User: What is the starting design, and how does it sit on its target?

Advisor: It is a nanobody against a ubiquinol-cytochrome c chaperone domain-containing protein from Hyphomicrobiales.

Target: MIFSLFRKDPRRTTIATLYKRIATASRAPGLYAALGIPDTLEGRFEALSLHMVLVLRALRQLPQPADEVAKDLTDAFFRDMDASLREMGVGDTVVPKRMKKVAESFYGRAHAYDAPLNADDGEALALAFGRNVYGGEAPAGPLARYAFAADRGLKAMDLDTLLETGPTFPEPETFA

Starting nanobody: EVQLVESGGGLVQAGGSLRLSCVASGITFGWDYHAWYRQPPGNERDWVATIFGRYKIYADSVKGRFTVSRDNAKNTLYLQMNSLEPEDTATYYCWDFENEIWGQGTLVTVSS

The predicted pose of the binder on its target:
Amino acid sequence: MIFSLFRKDPRRTTIATLYKRIATASRAPGLYAALGIPDTLEGRFEALSLHMVLVLRALRQLPQPADEVAKDLTDAFFRDMDASLREMGVGDTVVPKRMKKVAESFYGRAHAYDAPLNADDGEALALAFGRNVYGGEAPAGPLARYAFAADRGLKAMDLDTLLETGPTFPEPETFA
Amino acid sequence: EVQLVESGGGLVQAGGSLRLSCVASGITFGWDYHAWYRQPPGNERDWVATIFGRYKIYADSVKGRFTVSRDNAKNTLYLQMNSLEPEDTATYYCWDFENEIWGQGTLVTVSS
């Protein structure tokens, strides 16, 4: 059942909470300390993007209204990126150009990770992470194993669990 | 299997308006990055406008005159073009970033 626009929208609070949980998971110290994601603005964007892709993949496999949740979650992500750019002092006339680059990066990552995850192709995913997260040619096996484990766990969750309890992710240190 | 079909082009007087449509099949527009480009006669394709989520961004040459929008229920991307100038004469293309696919294009001719 889709909520009407004329009601107070508890879904907006629920989506904000879901996004915050994803963002928090993307800052887990083990991703950086054990798995070696660079602890830079760029590395944090890559980790957040990966965690967003994994949750959006799980939502795509769920029945209505999961598609509305996925839309609203994606909007929350881009609003946060926009707000972050402005807080960093990016001028109002430059923000749209920067947001275009943010969107291209995010959807490029979604595309790059979705195919290997669908194909259960650990080597391909590790290569994609090597390029996108670590900026190199070496495959990122540990991050790929983390992402597959997270993908399997998230795809086993129903919508109510995702919204009420939140997404669960493995401990990154386990894959180091 | 993914197809993009543009329509709504034609001949229009300077100062006039047109609305272009791009109908997609095999994908949904609701969560994807989509763009309009145009190719003036004898020139390269130029970016016009982009929509992703609720964000809309425009090339400087069209800002304030053009509006991109999306109707997810109809799986259709729109470009509303107002205050058209002869320099807007081009074939207009819809672009889907995820599948790296173009539509066939629709010709817009703006006469002085």

All structures and binding effects here, however plausible, are computed rather than measured. Numbering runs sequentially along each chain, without an antibody scheme.

The nanobody lies across target helices. In CDR1, Trp31 rests on target Lys71, and Tyr33 hydrogen-bonds to target Lys100 and Glu104. In CDR2, Phe52 and Tyr55 cover target Phe78 and Met99, Arg54 pairs with target Asp75, and Ile57 meets target Pro96. Framework Trp47 leans on target Lys100, and CDR3's Phe97 on target Tyr107.

User: Is the nanobody better, worse or the same after editing arginine 54 to tryptophan?

Advisor: Far worse, by prediction. Arg54 forms a salt bridge with target Asp75, despite the like charge of target Arg79 nearby. The mutant finds no reliable placement, perhaps because a bulky, neutral ring suits this charged patch poorly.

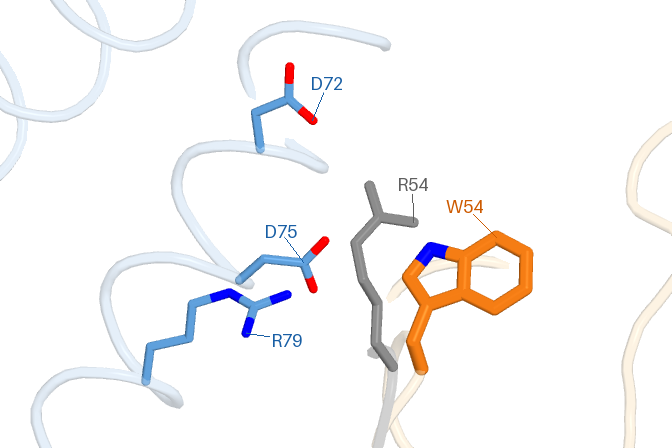
Arginine 54 to tryptophan, overlaid on the earlier pose near target Asp75 and Arg79, with the old side chain gray, the new one orange and target residues blue. Each close-up shows one of several predicted models, with close polar atoms joined by dashes; the text counts only contacts that most of the models share.

User: Do aspartate 32 to glycine, phenylalanine 52 to leucine and tyrosine 55 to arginine sacrifice binding strength?

Advisor: Yes, a great deal of predicted strength. Asp32 only grazes the target, but both lost rings cover target Phe78 and Met99. The mutant's position is uncertain, and no single edit can be blamed.

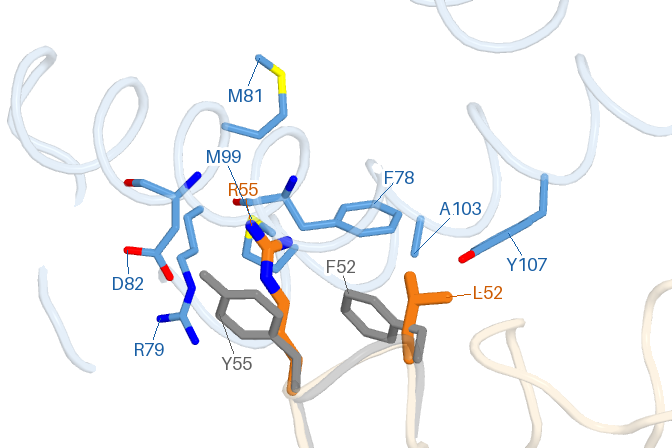
Tyrosine 55 to arginine and phenylalanine 52 to leucine, overlaid on the earlier pose near target Phe78, Asp82 and Met99.

User: Classify tryptophan 31 to tyrosine with glycine 53 to alanine: affinity-enhancing, affinity-reducing or neutral?

Advisor: Affinity-enhancing, as modelled. Tyr31 keeps the contact with target Lys71 and hydrogen-bonds to target Asp75, while Ala53 reaches target Phe78, which glycine does not. Arg54 also escapes target Arg79. A new polar bond and a little nonpolar contact may both contribute. This becomes the best design so far.

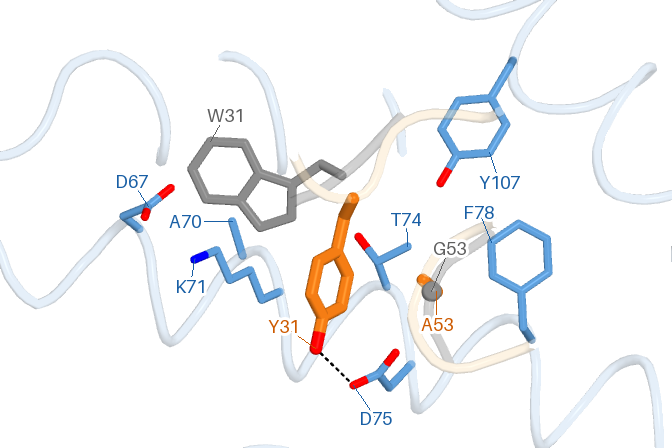
Tryptophan 31 to tyrosine and glycine 53 to alanine, near target Lys71, Asp75 and Phe78.

User: Do tyrosine 31 to valine, tyrosine 33 to threonine and phenylalanine 52 to methionine hurt or help?

Advisor: They are predicted to hurt badly, and the pose shifts. Val31 trades target Lys71 and Asp75 for Ala70. Thr33 reaches only target Tyr107, giving up the bonds to Lys100 and Glu104, and Met52 misses target Met99. The smaller side chains apparently cannot cover the same surface.

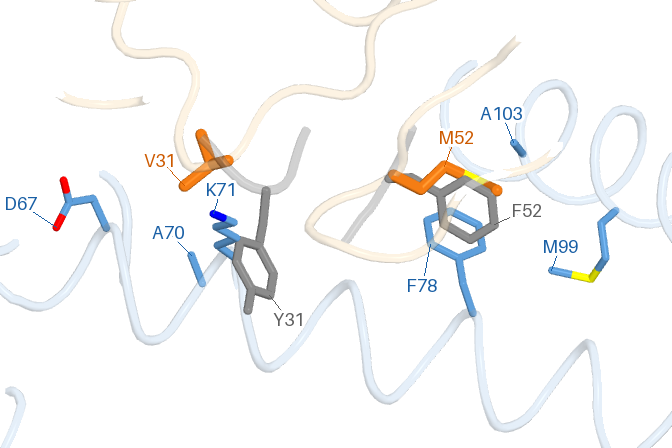
Tyrosine 31 to valine and phenylalanine 52 to methionine, with the old binder overlaid on the new pose near target Ala70, Phe78 and Met99.

User: After tyrosine 31 to phenylalanine, phenylalanine 52 to tryptophan and arginine 54 to threonine, how does binding compare with the best design so far?

Advisor: It is computed to be far worse, with no dependable pose. The hydroxyl of Tyr31 and the charge of Arg54, both suited to target Asp75, disappear together. The larger Trp52 might also crowd target Phe78.

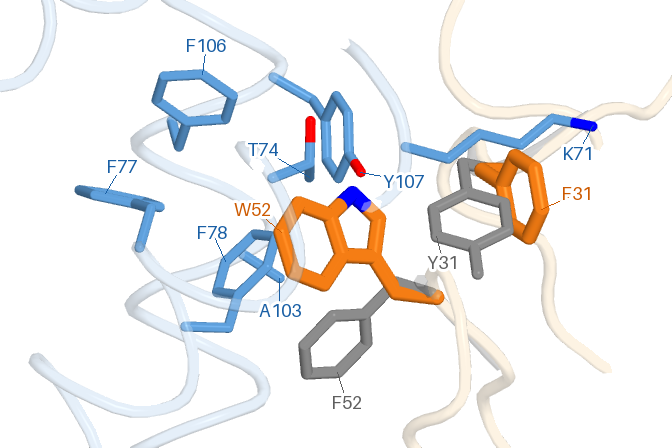
Phenylalanine 52 to tryptophan and tyrosine 31 to phenylalanine, overlaid on the earlier pose near target Lys71, Phe78 and Ala103.

User: Is a mutant with tyrosine 31 to arginine, isoleucine 57 to glutamine and phenylalanine 97 to tryptophan better, worse or the same?

Advisor: Far worse in the prediction, and it has no settled placement. Arg31 could bring like charge near target Lys71, Gln57 replaces a nonpolar contact with target Pro96, and Trp97 needs more room than the ring lying against target Tyr107. Any of these might matter.

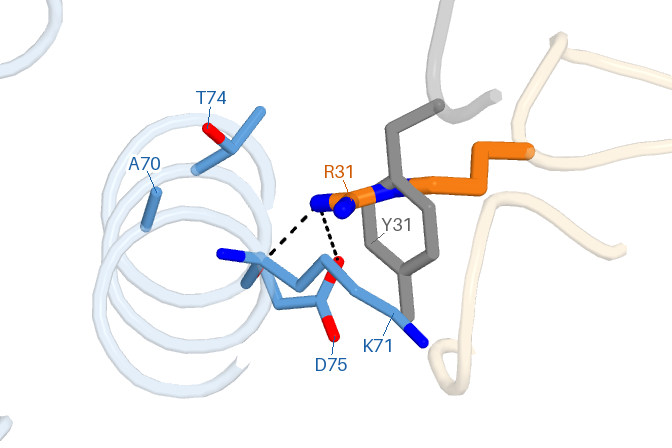
Tyrosine 31 to arginine, near target Lys71 and Asp75.

User: Do aspartate 32 to glutamine and tyrosine 33 to asparagine cost binding strength?

Advisor: Yes, the expected loss is large, and the pose is unresolved. Asp32 merely brushes target Tyr107, whereas Tyr33 spans target Lys100, Ala103, Glu104 and Tyr107. The short Asn33 is thus the likelier cause, though it is not tested alone.

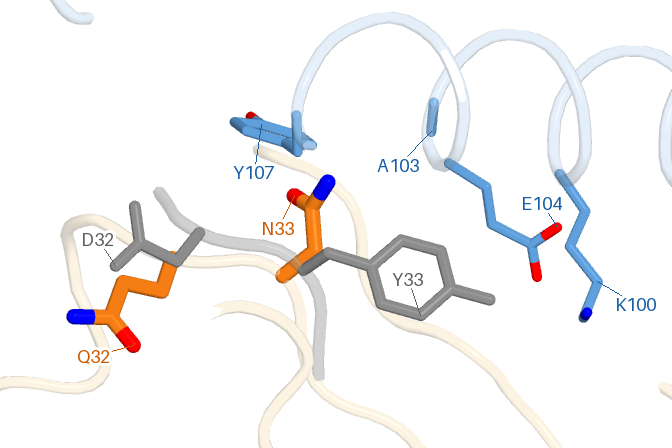
Tyrosine 33 to asparagine and aspartate 32 to glutamine, overlaid on the earlier pose near target Lys100, Glu104 and Tyr107.

User: How would you classify tyrosine 31 to aspartate, tyrosine 33 to lysine and arginine 54 to histidine?

Advisor: Strongly affinity-reducing, by prediction, with no trustworthy pose. Arg54's salt bridges to target Asp72 and Asp75 go, along with both rings. Asp31 might also repel target Asp75, and Lys33 target Lys100.

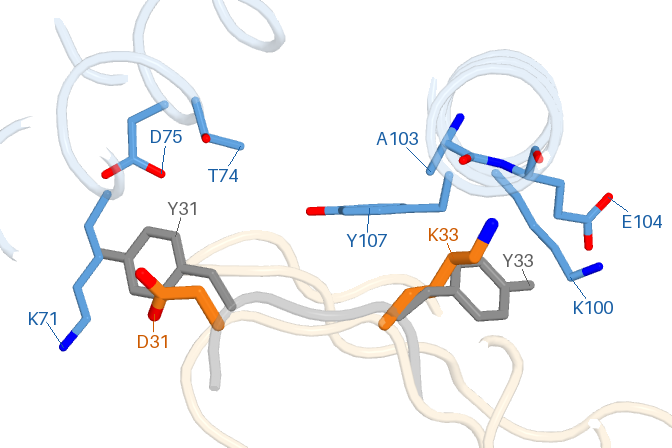
Tyrosine 33 to lysine and tyrosine 31 to aspartate, overlaid on the earlier pose near target Asp75, Lys100 and Glu104.

User: Does phenylalanine 52 to isoleucine alone hurt or help?

Advisor: It hurts predicted binding greatly. Ile52 still touches target Phe78 and Ala103 but misses Met99, and the nanobody's Tyr33 loses target Glu104. Being nonpolar seems insufficient here: the flat ring's reach probably seats the neighbouring loop too.

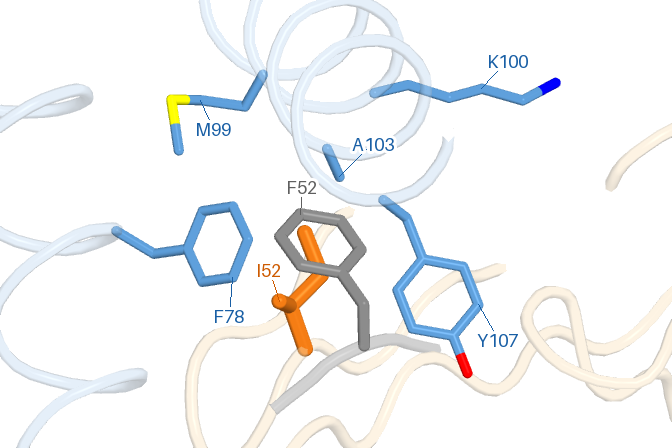
Phenylalanine 52 to isoleucine, near target Phe78, Met99 and Ala103.

User: Following arginine 54 to asparagine and phenylalanine 97 to asparagine, how does binding compare?

Advisor: It is modelled as worse than the best design so far. Asn54 hydrogen-bonds to target Asp75 but cannot form the salt bridges. Phe97 covers target Glu104, Tyr107, Gly108 and His111, while Asn97 only skims Tyr107 and Gly108. Either loss could be responsible.

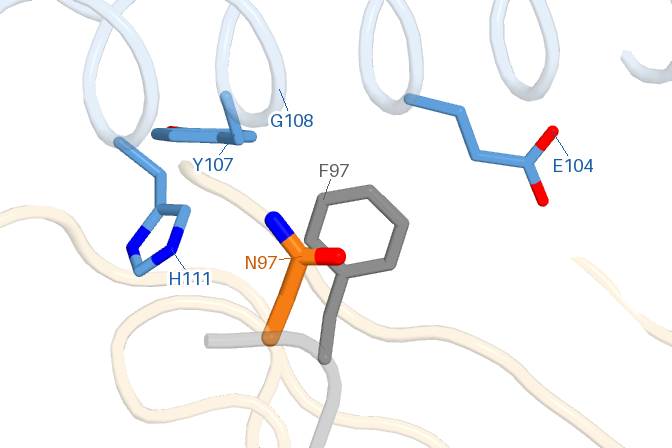
Phenylalanine 97 to asparagine, near target Glu104, Tyr107, Gly108 and His111.

User: Are tyrosine 33 to isoleucine, isoleucine 57 to tryptophan and glutamate 98 to serine better, worse or the same?

Advisor: Far worse, as computed, with no clear pose. Ile33 cannot make tyrosine's hydrogen bonds to target Lys100 and Glu104. Trp57 adds bulk by target Pro96, and Ser98 shortens a side chain that touches target His111. Their effects cannot be separated.

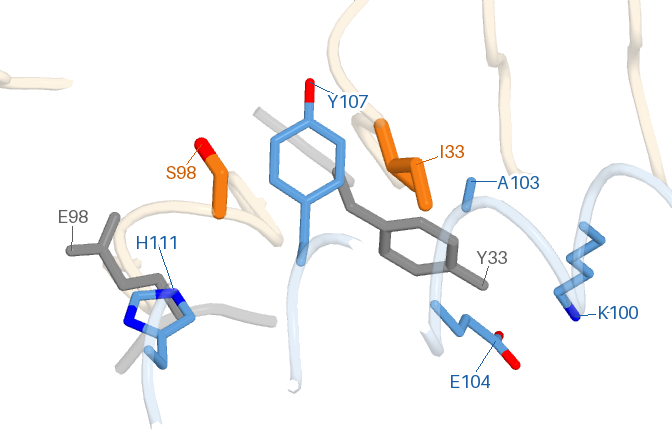
Tyrosine 33 to isoleucine and glutamate 98 to serine, near target Lys100, Glu104 and His111.

User: Does glutamate 98 to tyrosine sacrifice binding strength?

Advisor: No, predicted strength improves. Glu98 touches only target His111. Tyr98 lies against target Ala110, His111 and Asp114, bonding to His111 through a backbone contact and also to Asp114. A ring tipped with a hydroxyl plausibly suits this acidic edge better than another negative charge. CDR1 gains contacts too, and this is now the best design so far.

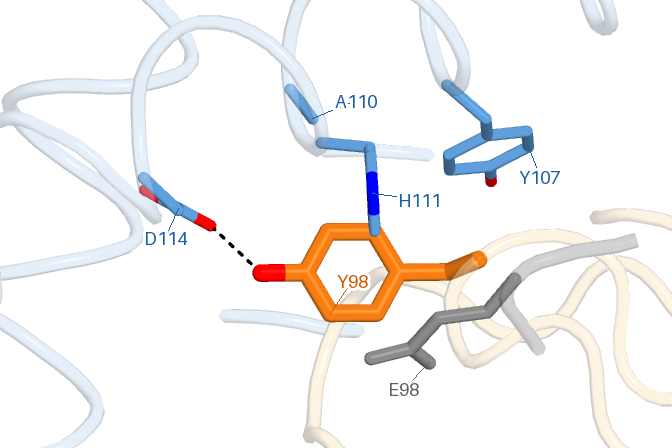
Glutamate 98 to tyrosine, near target Ala110, His111 and Asp114.

User: Classify aspartate 32 to asparagine with phenylalanine 52 to isoleucine.

Advisor: Sharply affinity-reducing, in the model. Asn32 grazes target Lys71 and Tyr107 just as aspartate does, while Ile52 loses target Met99 and Lys100. That points to position 52, as the earlier single edit suggests.

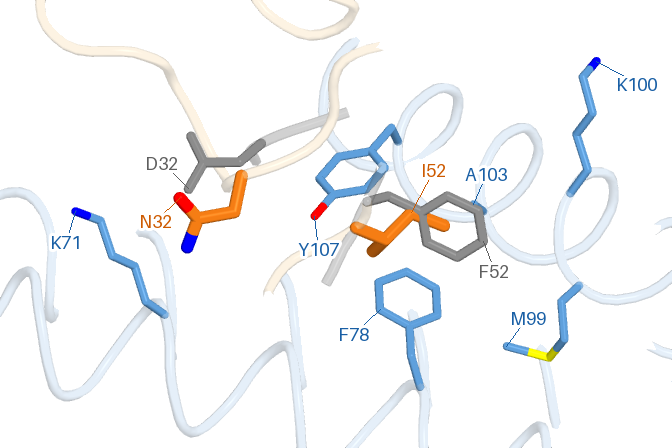
Phenylalanine 52 to isoleucine and aspartate 32 to asparagine, near target Lys71, Phe78 and Met99.

User: Do phenylalanine 29 to asparagine, arginine 54 to serine and tyrosine 55 to tryptophan hurt or help?

Advisor: They are predicted to help, giving a new best design so far. Trp55 keeps tyrosine's contact with target Met99 and hydrogen bond to Asp82, and adds Phe78 and Arg79. Ser54 replaces the salt bridge with hydrogen bonds to target Asp75 and removes a like charge beside Arg79. Asn29 gives up target Asp67 and hardly touches anything. The credit belongs to the set, but position 54 evidently need not be charged in this setting.

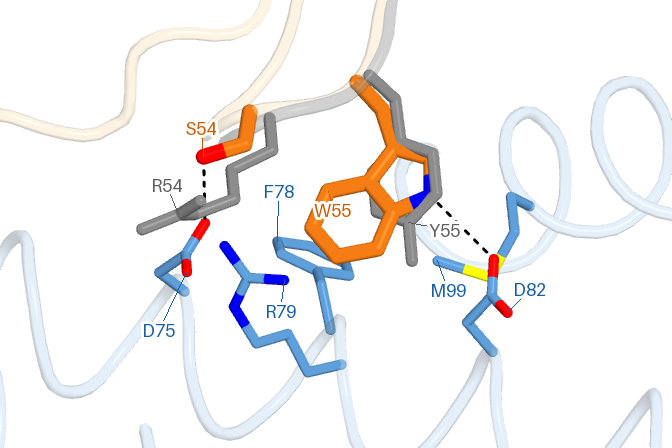
Tyrosine 55 to tryptophan and arginine 54 to serine, near target Asp75, Phe78, Arg79 and Asp82.

User: With alanine 53 to leucine and glutamate 100 to aspartate, how does binding compare?

Advisor: It is expected to be worse. Leu53 adds target Thr74 and Asp75 to alanine's contact with Phe78, but neighbouring Ser54 loses its bonds to Asp75, perhaps displaced by the extra bulk. The nanobody's Asp100 loses only a faint touch on target His111.

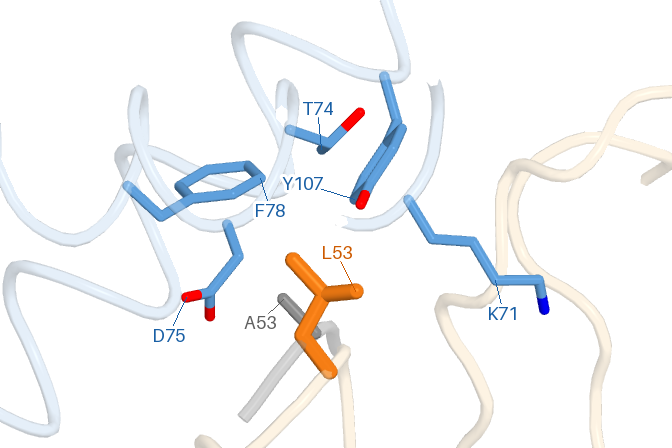
Alanine 53 to leucine, near target Thr74, Asp75 and Phe78.

User: Is phenylalanine 52 to isoleucine with isoleucine 57 to leucine better, worse or the same?

Advisor: Far worse, by prediction. Leu57 keeps target Pro96 and gains Lys100, but Ile52 loses target Met99 and Lys100. The nanobody's Tyr33 drops its bond to target Glu104, and Ala53 leaves target Phe78. New hydrogen bonds from CDR1 do not appear to compensate.

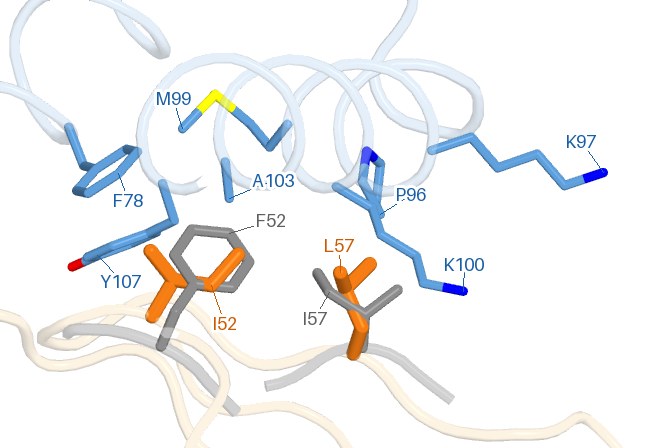
Phenylalanine 52 to isoleucine and isoleucine 57 to leucine, near target Phe78, Pro96, Met99 and Lys100.

User: Does phenylalanine 52 to isoleucine alone sacrifice strength in the current design?

Advisor: Yes, the computed loss is large. Ile52 gains target Tyr107, and Asp32 forms a salt bridge with target Lys71. Yet Ile52 again misses target Met99 and Lys100, while Tyr33 and Ala53 lose their holds on target Glu104 and Phe78. The phenyl ring seems to support contacts beyond its own.

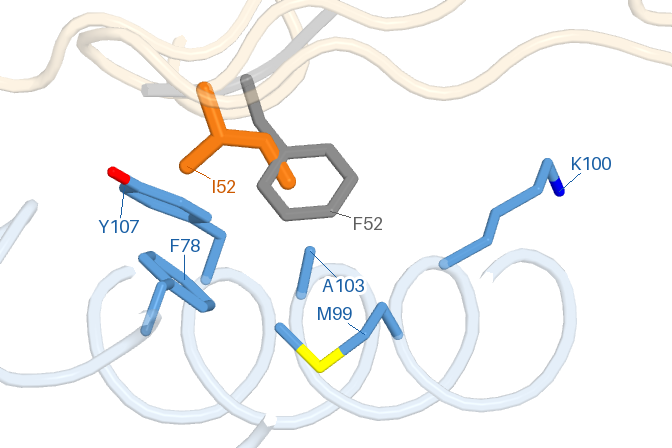
Phenylalanine 52 to isoleucine, near target Phe78, Met99, Lys100 and Tyr107.

User: Which design is best overall, and what does this target want?

Advisor: The best carries phenylalanine 29 to asparagine, tryptophan 31 to tyrosine, glycine 53 to alanine, arginine 54 to serine, tyrosine 55 to tryptophan and glutamate 98 to tyrosine. It is predicted to bind far better than the start, with a confidently modelled interface.

Final nanobody: EVQLVESGGGLVQAGGSLRLSCVASGITNGYDYHAWYRQPPGNERDWVATIFASWKIYADSVKGRFTVSRDNAKNTLYLQMNSLEPEDTATYYCWDFYNEIWGQGTLVTVSS

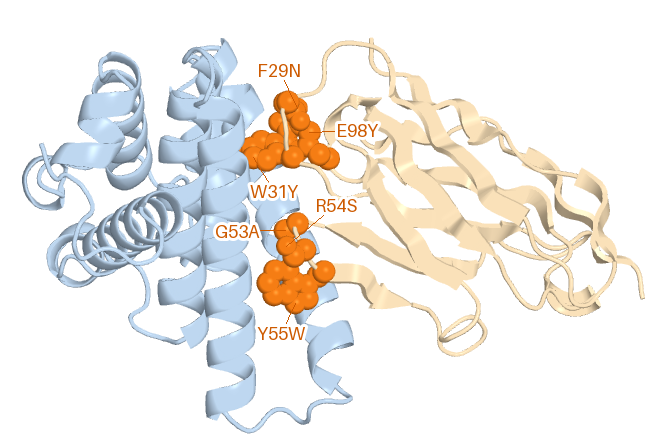
The final complex, with the target pale blue, the binder pale orange and the changed side chains as orange spheres.

The predictions favor aromatic rings spread along the target's helices. Phe52 over target Phe78, Met99, Lys100 and Ala103 is the best-supported anchor, with Phe97 against target Tyr107 and Trp47 and Ile57 adding nonpolar contact.

Near charged target residues, they favor rings that also hydrogen-bond: Tyr33 to target Glu104, Trp55 to Asp82, Tyr98 to Asp114, and Tyr31, in the final pose, to Arg60. Between Phe52 and Trp55, small residues fit: Ala53 against target Phe78 and polar Ser54 bonded to target Asp75.

The predictions disfavor isoleucine at 52 and tryptophan at 54. On evidence from combined edits only, they also argue against other replacements at 52, removing the rings at 31, 33, 55 or 97, and enlarging position 53 to leucine.